# Reading an antibody interface on a DUF2693 protein

A phenylalanine at the end of a helix is the landmark of this site on the target, a DUF2693 domain-containing protein. All three heavy-chain CDR loops of the starting antibody Fv gather around its ring.

Target sequence: MKTLLFKIAHSIKANYSTFSDALKQAWKIIKLRMKMKFINVVFQYKKVDGSIRNAVGTLNVSYESKGGKSVNYSVVNYFDIESNGWRSFKAENLI

Starting antibody: VH: QITLKESGPTLVKPTQTLTLTCTFSGFSADSDKVLLSWIRQPPGKALEWLASIGKGDFTFNNPSLKSRLTVTKDTSKNQVVLTMTNMDPVDTATYYCARVRVARGYTGMMDVWGQGTLVTVSS VL: DIQMTQSPSSLSTSVGDRVTITCRASQGIYNALAWYQQKPGKAPKLLIYAASKLQSGVASRFSGSGSGTDFTFTISSLQPEDVATYFCQQDLITPWTFGQGTKLEIK

Backbone model:
Amino acid sequence: MKTLLFKIAHSIKANYSTFSDALKQAWKIIKLRMKMKFINVVFQYKKVDGSIRNAVGTLNVSYESKGGKSVNYSVVNYFDIESNGWRSFKAENLI
Amino acid sequence: QITLKESGPTLVKPTQTLTLTCTFSGFSADSDKVLLSWIRQPPGKALEWLASIGKGDFTFNNPSLKSRLTVTKDTSKNQVVLTMTNMDPVDTATYYCARVRVARGYTGMMDVWGQGTLVTVSS
Amino acid sequence: DIQMTQSPSSLSTSVGDRVTITCRASQGIYNALAWYQQKPGKAPKLLIYAASKLQSGVASRFSGSGSGTDFTFTISSLQPEDVATYFCQQDLITPWTFGQGTKLEIK
Repeated sequence: MKTLLFKIAHSIKANYSTFSDALKQAWKIIKLRMKMKFINVVFQYKKVDGSIRNAVGTLNVSYESKGGKSVNYSVVNYFDIESNGWRSFKAENLI
Repeated sequence: QITLKESGPTLVKPTQTLTLTCTFSGFSADSDKVLLSWIRQPPGKALEWLASIGKGDFTFNNPSLKSRLTVTKDTSKNQVVLTMTNMDPVDTATYYCARVRVARGYTGMMDVWGQGTLVTVSS
Repeated sequence: DIQMTQSPSSLSTSVGDRVTITCRASQGIYNALAWYQQKPGKAPKLLIYAASKLQSGVASRFSGSGSGTDFTFTISSLQPEDVATYFCQQDLITPWTFGQGTKLEIK
């Protein structure tokens, strides 16, 4: 928990004037991921094109693509209920 | 065999705190595939989901009641405890404990229920 | 919050008849819908999940269909033991919410 928090915060810290602000964002990511393990979660994020996605997402799927992948702590992967598929967003863009 | 059983007081006075215990067997509450949930049913009315608790004591509360509800779990005793403060006559209901199976995209289906316990709130 | 509305509120029919109960969600819920049976003085029993999938140990005369906002629960041939109240529930997002129920009786 604490180790993951710091890994996320370090991966996005360049976007913030203080490390404390990076930690606050990293905490939002961890809470979202923990909720998505158990329930579908409604959340918003800014897409690369600047538009806002209103998402319903989960990490509770029978097939997770975890095997053989390197970990990118600045990217959040989730299963999007609306599109019935995996999507991702930059951790700093979670609203 | 999976079982859940609610226990606690059947009569509570207004303003008192209700404490209900769900004792379960036949499955592990220390799984990311399970939530233990509290649901109530006022006489003649629809069921209302109150709260759930999962692995690592992670909790989910109905926002309409969140300031009044606390859910805790004791895995060594196979128990989940609901505490509800400031009881009122409108809180009179049958209170159920239920297991939620967390499955692919289906995270709120309650596949096994306790028999329920009627709690009456009156002077 | 997603509101669930059932129709009819009560229904009286004969053994052997086909029974149809409907449920409408206030917004799209895809197939995230469950149906429960509750006999008097008893806890609910899960019958159908994911709108159309039969729970293990449930008789094949029970079925469900629909997606989005409009859902149907069917008993193909009513049996005496099916006297109960039937509820739908959305399980897409919290708070999970239930329909007000349909009371089924036999003439």

Antibody residues always carry the label VH or VL, and unlabelled residues belong to the target. Numbering is sequential along each chain and follows no antibody convention. The structures and the effects of substitutions all come from computation, and none was measured in the laboratory.

In the starting model, VH covers Met34, Lys35 and Phe38 on the helix and reaches the loop residues Asn60 and Val61. VL meets Asn40, the strand residues Val42 and Val56, and the helical Ile81 and Glu82. Both chains touch Ile39. Each mutant is built on the incumbent, the best design so far, and judged against it.

## VH beside the Asn60 loop

The first mutant, VH Lys33→Gly, removes a CDR-H1 side chain that only grazes Asn60. The substitution is predicted to be harmless but brings no gain. Glycine keeps the same marginal contact, which suggests that the lysine contributes little here. Neutral mutants like this one are not carried forward.

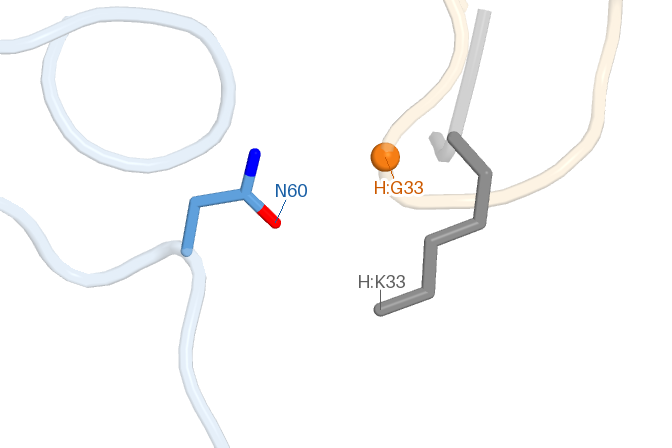
VH Lys33→Gly near target Asn60, with the old side chain in gray, the new one in orange and the target in blue. In every panel, a dashed line is a polar contact in that particular model; the text follows the consensus of the predictions, so the two can differ.

In CDR-H3, VH Arg104→Pro replaces a residue that rests against Val61. The predicted effect is neutral. Proline touches both Val61 and Ser62, so this contact seems to need neither a long side chain nor a positive charge.

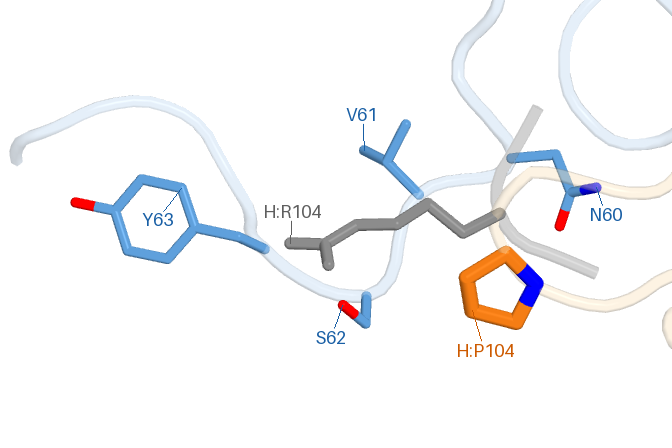
VH Arg104→Pro with target Asn60, Val61, Ser62 and Tyr63.

VH Lys33→Arg returns to the lysine at the fringe of Asn60. This too is predicted to make no real difference. Arginine forms a hydrogen bond to Asn60, but such a bond may do little more than replace one to water.

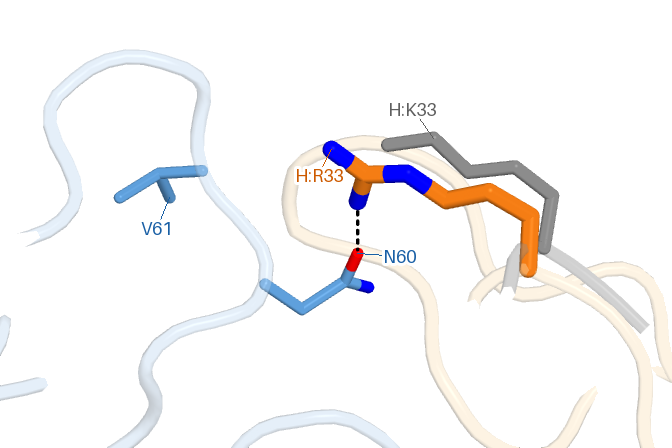
VH Lys33→Arg with target Asn60 and Val61.

## VH around Phe38

The next mutant pairs VH Leu35→Ile with VH Phe58→Met. The leucine, in CDR-H1, touches Phe38, while the phenylalanine, in CDR-H2, lies across Met34, Lys35 and Phe38. Together the substitutions are predicted to be harmless, and the incumbent stays. Both new residues keep the old contacts, as might be expected when one hydrophobic side chain stands in for another.

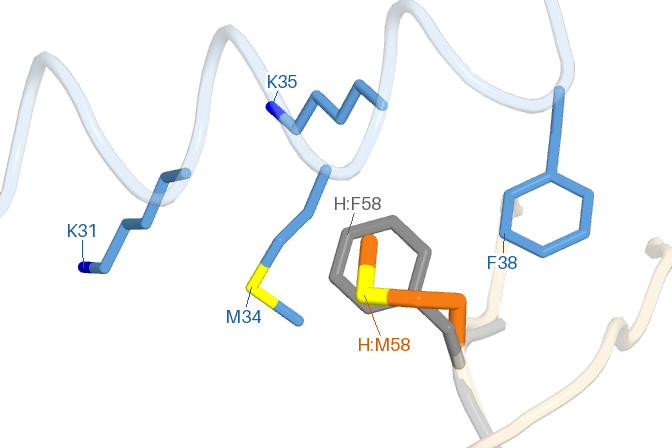
VH Phe58→Met with target Lys31, Met34, Lys35 and Phe38.

VH Lys55→Leu and VH Phe60→Leu alter CDR-H2 residues that both touch Phe38, the latter also reaching Ile39. Again the prediction is neutral. VH Leu55 stays against Phe38, VH Leu60 retains only Ile39, and VH Asp32 now meets Phe38. Packing around the ring appears to be redistributed without improving.

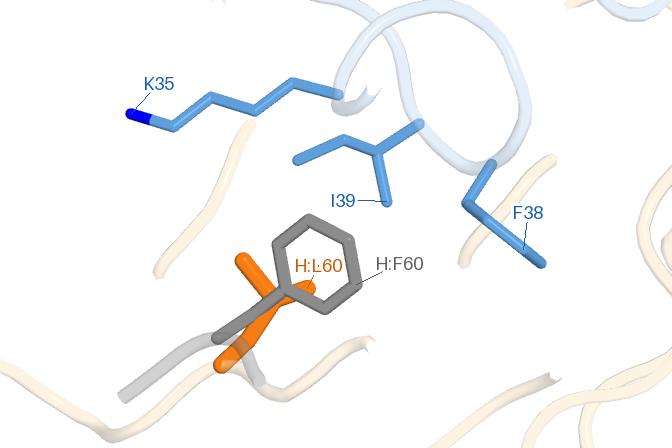
VH Phe60→Leu with target Lys35, Phe38 and Ile39.

## CDR-H3 along Phe38, Ile39 and Asn40

VH Gly108→His adds a side chain at a position with no stable contact to the target. It is predicted to be helpful, and this mutant becomes the incumbent. The histidine hydrogen-bonds to the backbone of Phe38 and leans against Ile39. Nearby, VH Tyr106 gains a bond from its backbone to Asn40, both it and VL Leu92 reach Ile81, and VH Thr107 leaves Ile39.

Backbone groups at the end of a helix often lack partners within the helix, and histidine plausibly supplies one. Replacing a flexible glycine may also help settle CDR-H3 against the target.

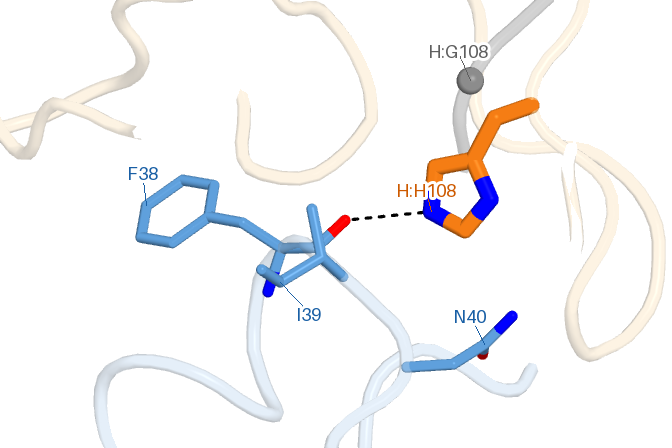
VH Gly108→His with target Phe38, Ile39 and Asn40.

On this background, VH Lys55→Leu is combined with VH Tyr106→Trp. The lysine touches Phe38, and the tyrosine contacts Ile81 while its backbone bonds to Asn40. The pair is predicted to be neither helpful nor harmful. All those contacts persist, and VH Asp32 again meets Phe38. A backbone bond need not depend on the side chain, and either aromatic ring seems adequate for Ile81.

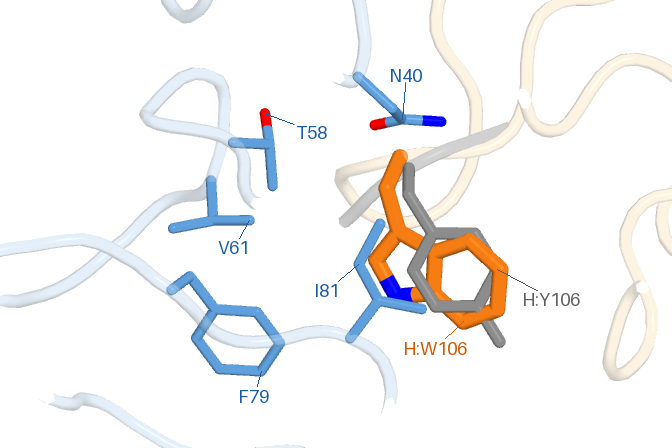
VH Tyr106→Trp with target Asn40, Thr58, Val61, Phe79 and Ile81.

## CDR-H1 and CDR-L3

VH Lys33→Asp comes together with VL Leu92→Phe. In the present incumbent the lysine lies against Asn60 and hydrogen-bonds to it, while the leucine touches Ile81 and bonds through its backbone to Asn40. No net change is predicted. The aspartate makes no lasting contact, whereas the phenylalanine keeps the leucine's partners and adds Val56. VH Asp32 loses a backbone bond to Asn60, and VL Tyr30 parts from Glu82. Gains and losses may cancel, or each may simply be small.

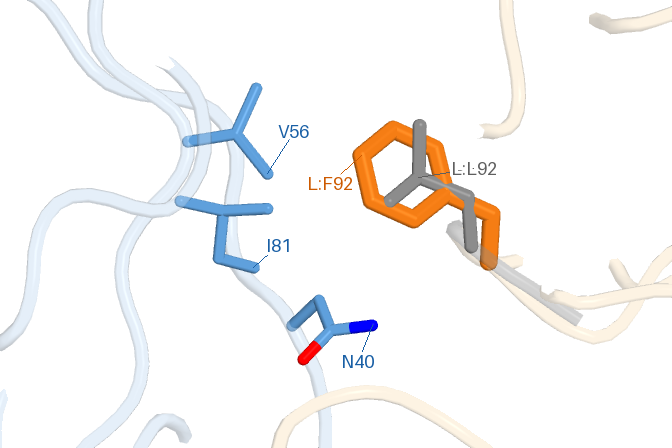
VL Leu92→Phe with target Asn40, Val56 and Ile81.

VH Leu35→Met puts an unbranched, flexible side chain in place of the leucine beside Phe38. The swap is predicted to be harmless, without benefit. Methionine touches the same ring and nothing new, so it probably does the same job.

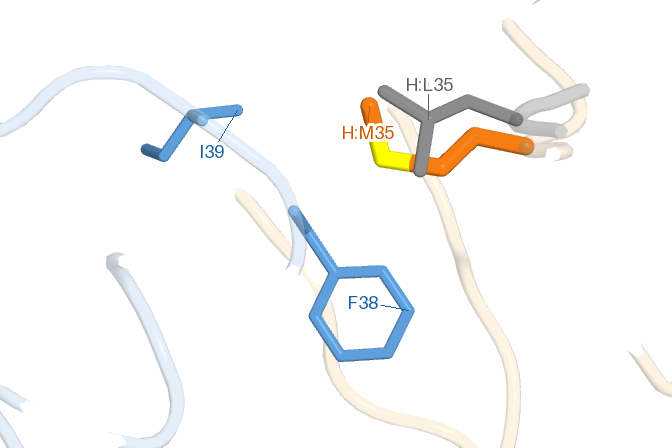
VH Leu35→Met with target Phe38 and Ile39.

VL Ile93→Leu moves the branch point of a side chain that sits on Val42. In the prediction, this mutant is level with the incumbent. Leucine keeps Val42 and also reaches Asn40, an addition apparently too modest to matter alone.

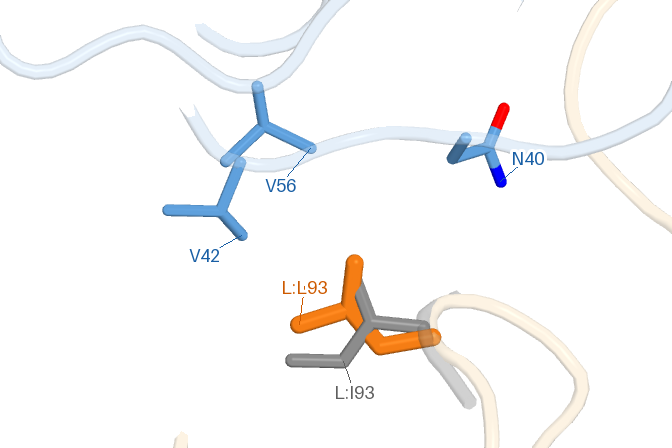
VL Ile93→Leu with target Asn40, Val42 and Val56.

## The helix face and its end

VH Gly54→Ile and VH Phe58→Tyr both add bulk to CDR-H2. The glycine only brushes Phe38, and the phenylalanine at this stage touches Met34 and Phe38. The combination is predicted to be harmful and is dropped. The isoleucine contacts Met34 and Phe38, but the tyrosine holds only Met34, and the backbone bond from VH Asp32 to Asn60 disappears.

The isoleucine may crowd its neighbour away from Phe38, or the new hydroxyl may fit poorly. Neither substitution is tested alone, so the blame cannot be assigned.

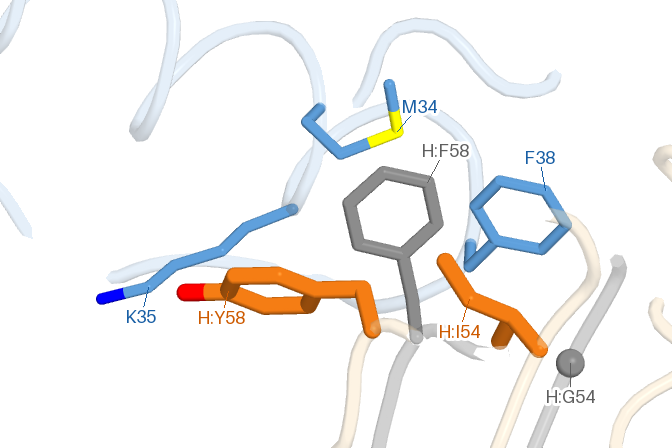
VH Gly54→Ile and VH Phe58→Tyr with target Met34, Lys35 and Phe38.

VH Lys55→Met accompanies VH His108→Asn. The lysine rests on Phe38, and the histidine bonds to that residue's backbone while touching Ile39. This mutant is predicted to be harmful, so the incumbent stands. Methionine still meets Phe38, but asparagine has no stable hold on the target. The surroundings shift as well: VH Asp32 and VH Val102 gain contact with Phe38 as VH Phe58 loses it, and the bonds to Asn60 from VH Asp32 and VH Lys33 give way to one from the backbone of VH Ala103.

Asparagine can form hydrogen bonds but may be too short to make this one. Since leucine at VH position 55 is tolerated in other pairs, losing the histidine is the likelier cause, though this mutant does not isolate it.

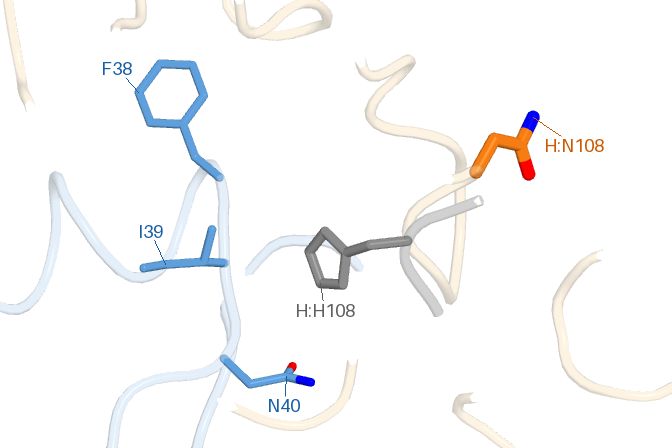
VH His108→Asn with target Phe38, Ile39 and Asn40.

## CDR-L3 at the strands, VH at the loops

VH Lys33→Gly is now joined to VL Leu92→Phe, changing the lysine bonded to Asn60 and the leucine that meets Asn40 and Ile81. The predicted result is neutral. Glycine lets go of Asn60, as does the backbone of VH Asp32. The new phenylalanine adds Val56 to the leucine's contacts, and VH Phe58 picks up Lys35. With glycine, arginine and aspartate all appearing in neutral mutants, VH position 33 looks permissive.

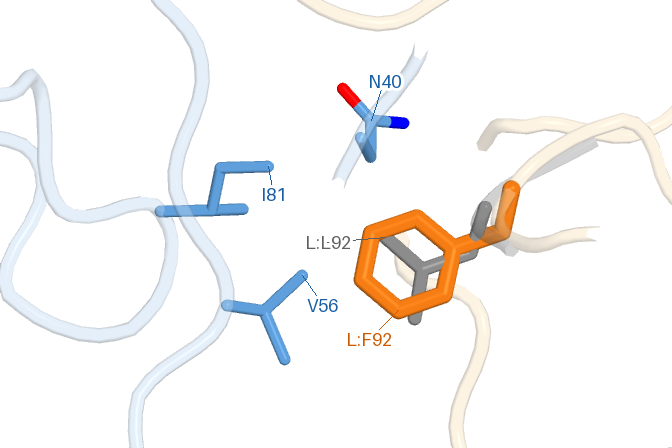
VL Leu92→Phe beside target Asn40, Val56 and Ile81.

VL Leu92→Phe by itself replaces the same leucine, with its Ile81 contact and backbone bond to Asn40. It is predicted to be harmless, but no better than the incumbent. The bond survives and the ring spreads over Asn40, Val56 and Ile81, while VH Asp32 again loses its bond to Asn60. This argues against the idea that changes at VH position 33 were masking a benefit from the ring.

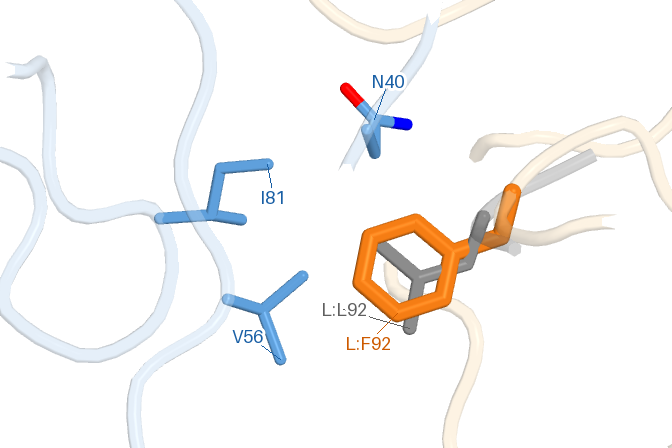
VL Leu92→Phe and the target residues Asn40, Val56 and Ile81.

VH Phe60→Asp is paired with VL Ile93→Leu. In the incumbent, the phenylalanine spans Lys35, Phe38 and Ile39, and the isoleucine touches Val42. The pair is predicted to be helpful, and both substitutions enter the new incumbent. The aspartate touches only Ile39, and the leucine meets Asn40 and Val42. VH Phe58 trades Met34 for Ile39, while VH His108 and VL Trp96 lose contact with Ile39.

These contacts do not readily explain the gain. A negative charge might suit this lysine-rich helix, although no salt bridge is seen. The VL substitution is neutral alone, which points to the aspartate or to the two acting together.

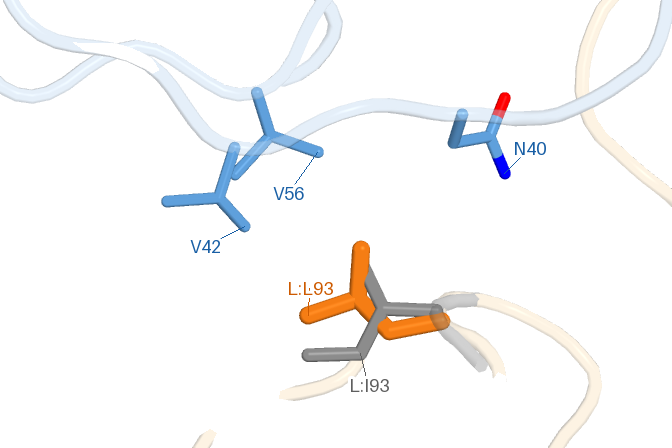
VL Ile93→Leu with target Asn40, Val42 and Val56.

VH Leu35→Met and VL Leu92→Phe are then made together, replacing one leucine against Phe38 and another that touches Ile81 and bonds through its backbone to Asn40. Predicted to be helpful, this mutant takes over as the incumbent. Methionine now reaches Ile39 as well as Phe38, and phenylalanine keeps the backbone bond while covering Asn40, Val56 and Ile81. VH Phe58 regains Met34 and Lys35, VL Thr94 meets Ile39, and VH Asp32 loses its bond to Asn60.

Each substitution is neutral alone on the previous incumbent. Small packing gains may add up, or the newly inherited substitutions may change how these side chains fit, so neither can take sole credit.

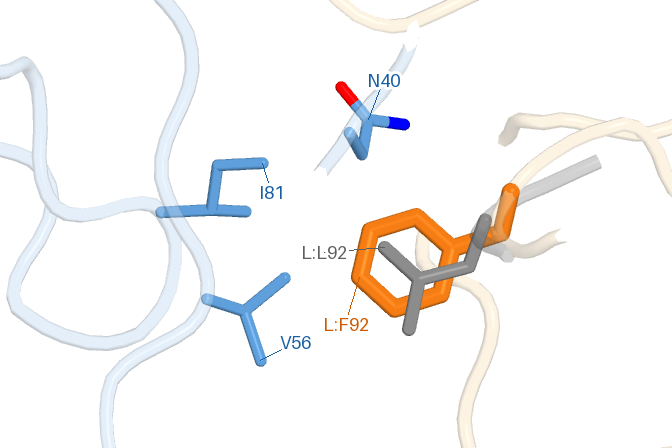
VL Leu92→Phe shown with target Asn40, Val56 and Ile81.

## The interface as a whole

The best design overall carries VH Leu35→Met, VH Phe60→Asp, VH Gly108→His, VL Leu92→Phe and VL Ile93→Leu. It is predicted to be far better than the start, and its interface is modelled with confidence.

Its sequence: VH: QITLKESGPTLVKPTQTLTLTCTFSGFSADSDKVMLSWIRQPPGKALEWLASIGKGDFTDNNPSLKSRLTVTKDTSKNQVVLTMTNMDPVDTATYYCARVRVARGYTHMMDVWGQGTLVTVSS VL: DIQMTQSPSSLSTSVGDRVTITCRASQGIYNALAWYQQKPGKAPKLLIYAASKLQSGVASRFSGSGSGTDFTFTISSLQPEDVATYFCQQDFLTPWTFGQGTKLEIK

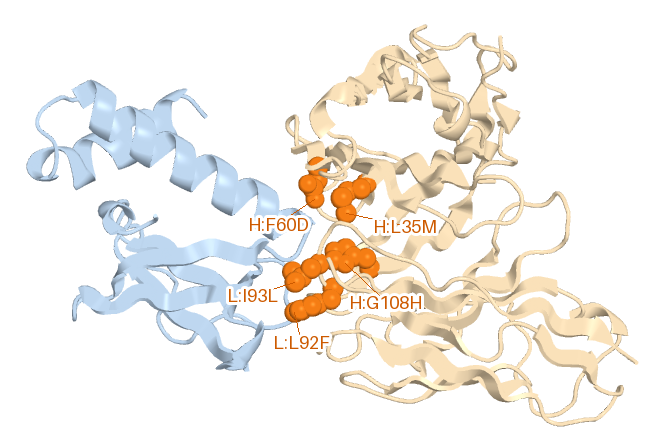
The whole final complex, with the target in pale blue, the antibody in pale orange and the side chains that differ from the start as orange spheres.

The predictions favour a binder that surrounds Phe38 and Ile39 with hydrophobic side chains, here VH Met35 and VH Phe58, and places hydrogen bonds beside them. Histidine at VH position 108 reaches the Phe38 backbone, while the backbones of VH Tyr106 and VL Phe92 engage Asn40. Aromatic residues at those last two positions, together with VL Tyr30 and VL Leu93, cover the nonpolar surface of Val42, Val56 and Ile81. VH position 60 needs no ring, and aspartate there is favoured in company with VL Leu93. VH Met35 and VL Phe92 are likewise favoured as a pair on that background.

The substitutions tried near Asn60 and Val61 offer no predicted gain. The predictions argue against combining a bulky residue at VH position 54 with tyrosine at VH position 58 and, as far as a paired mutant can show, against giving up the histidine that bonds to the end of the helix.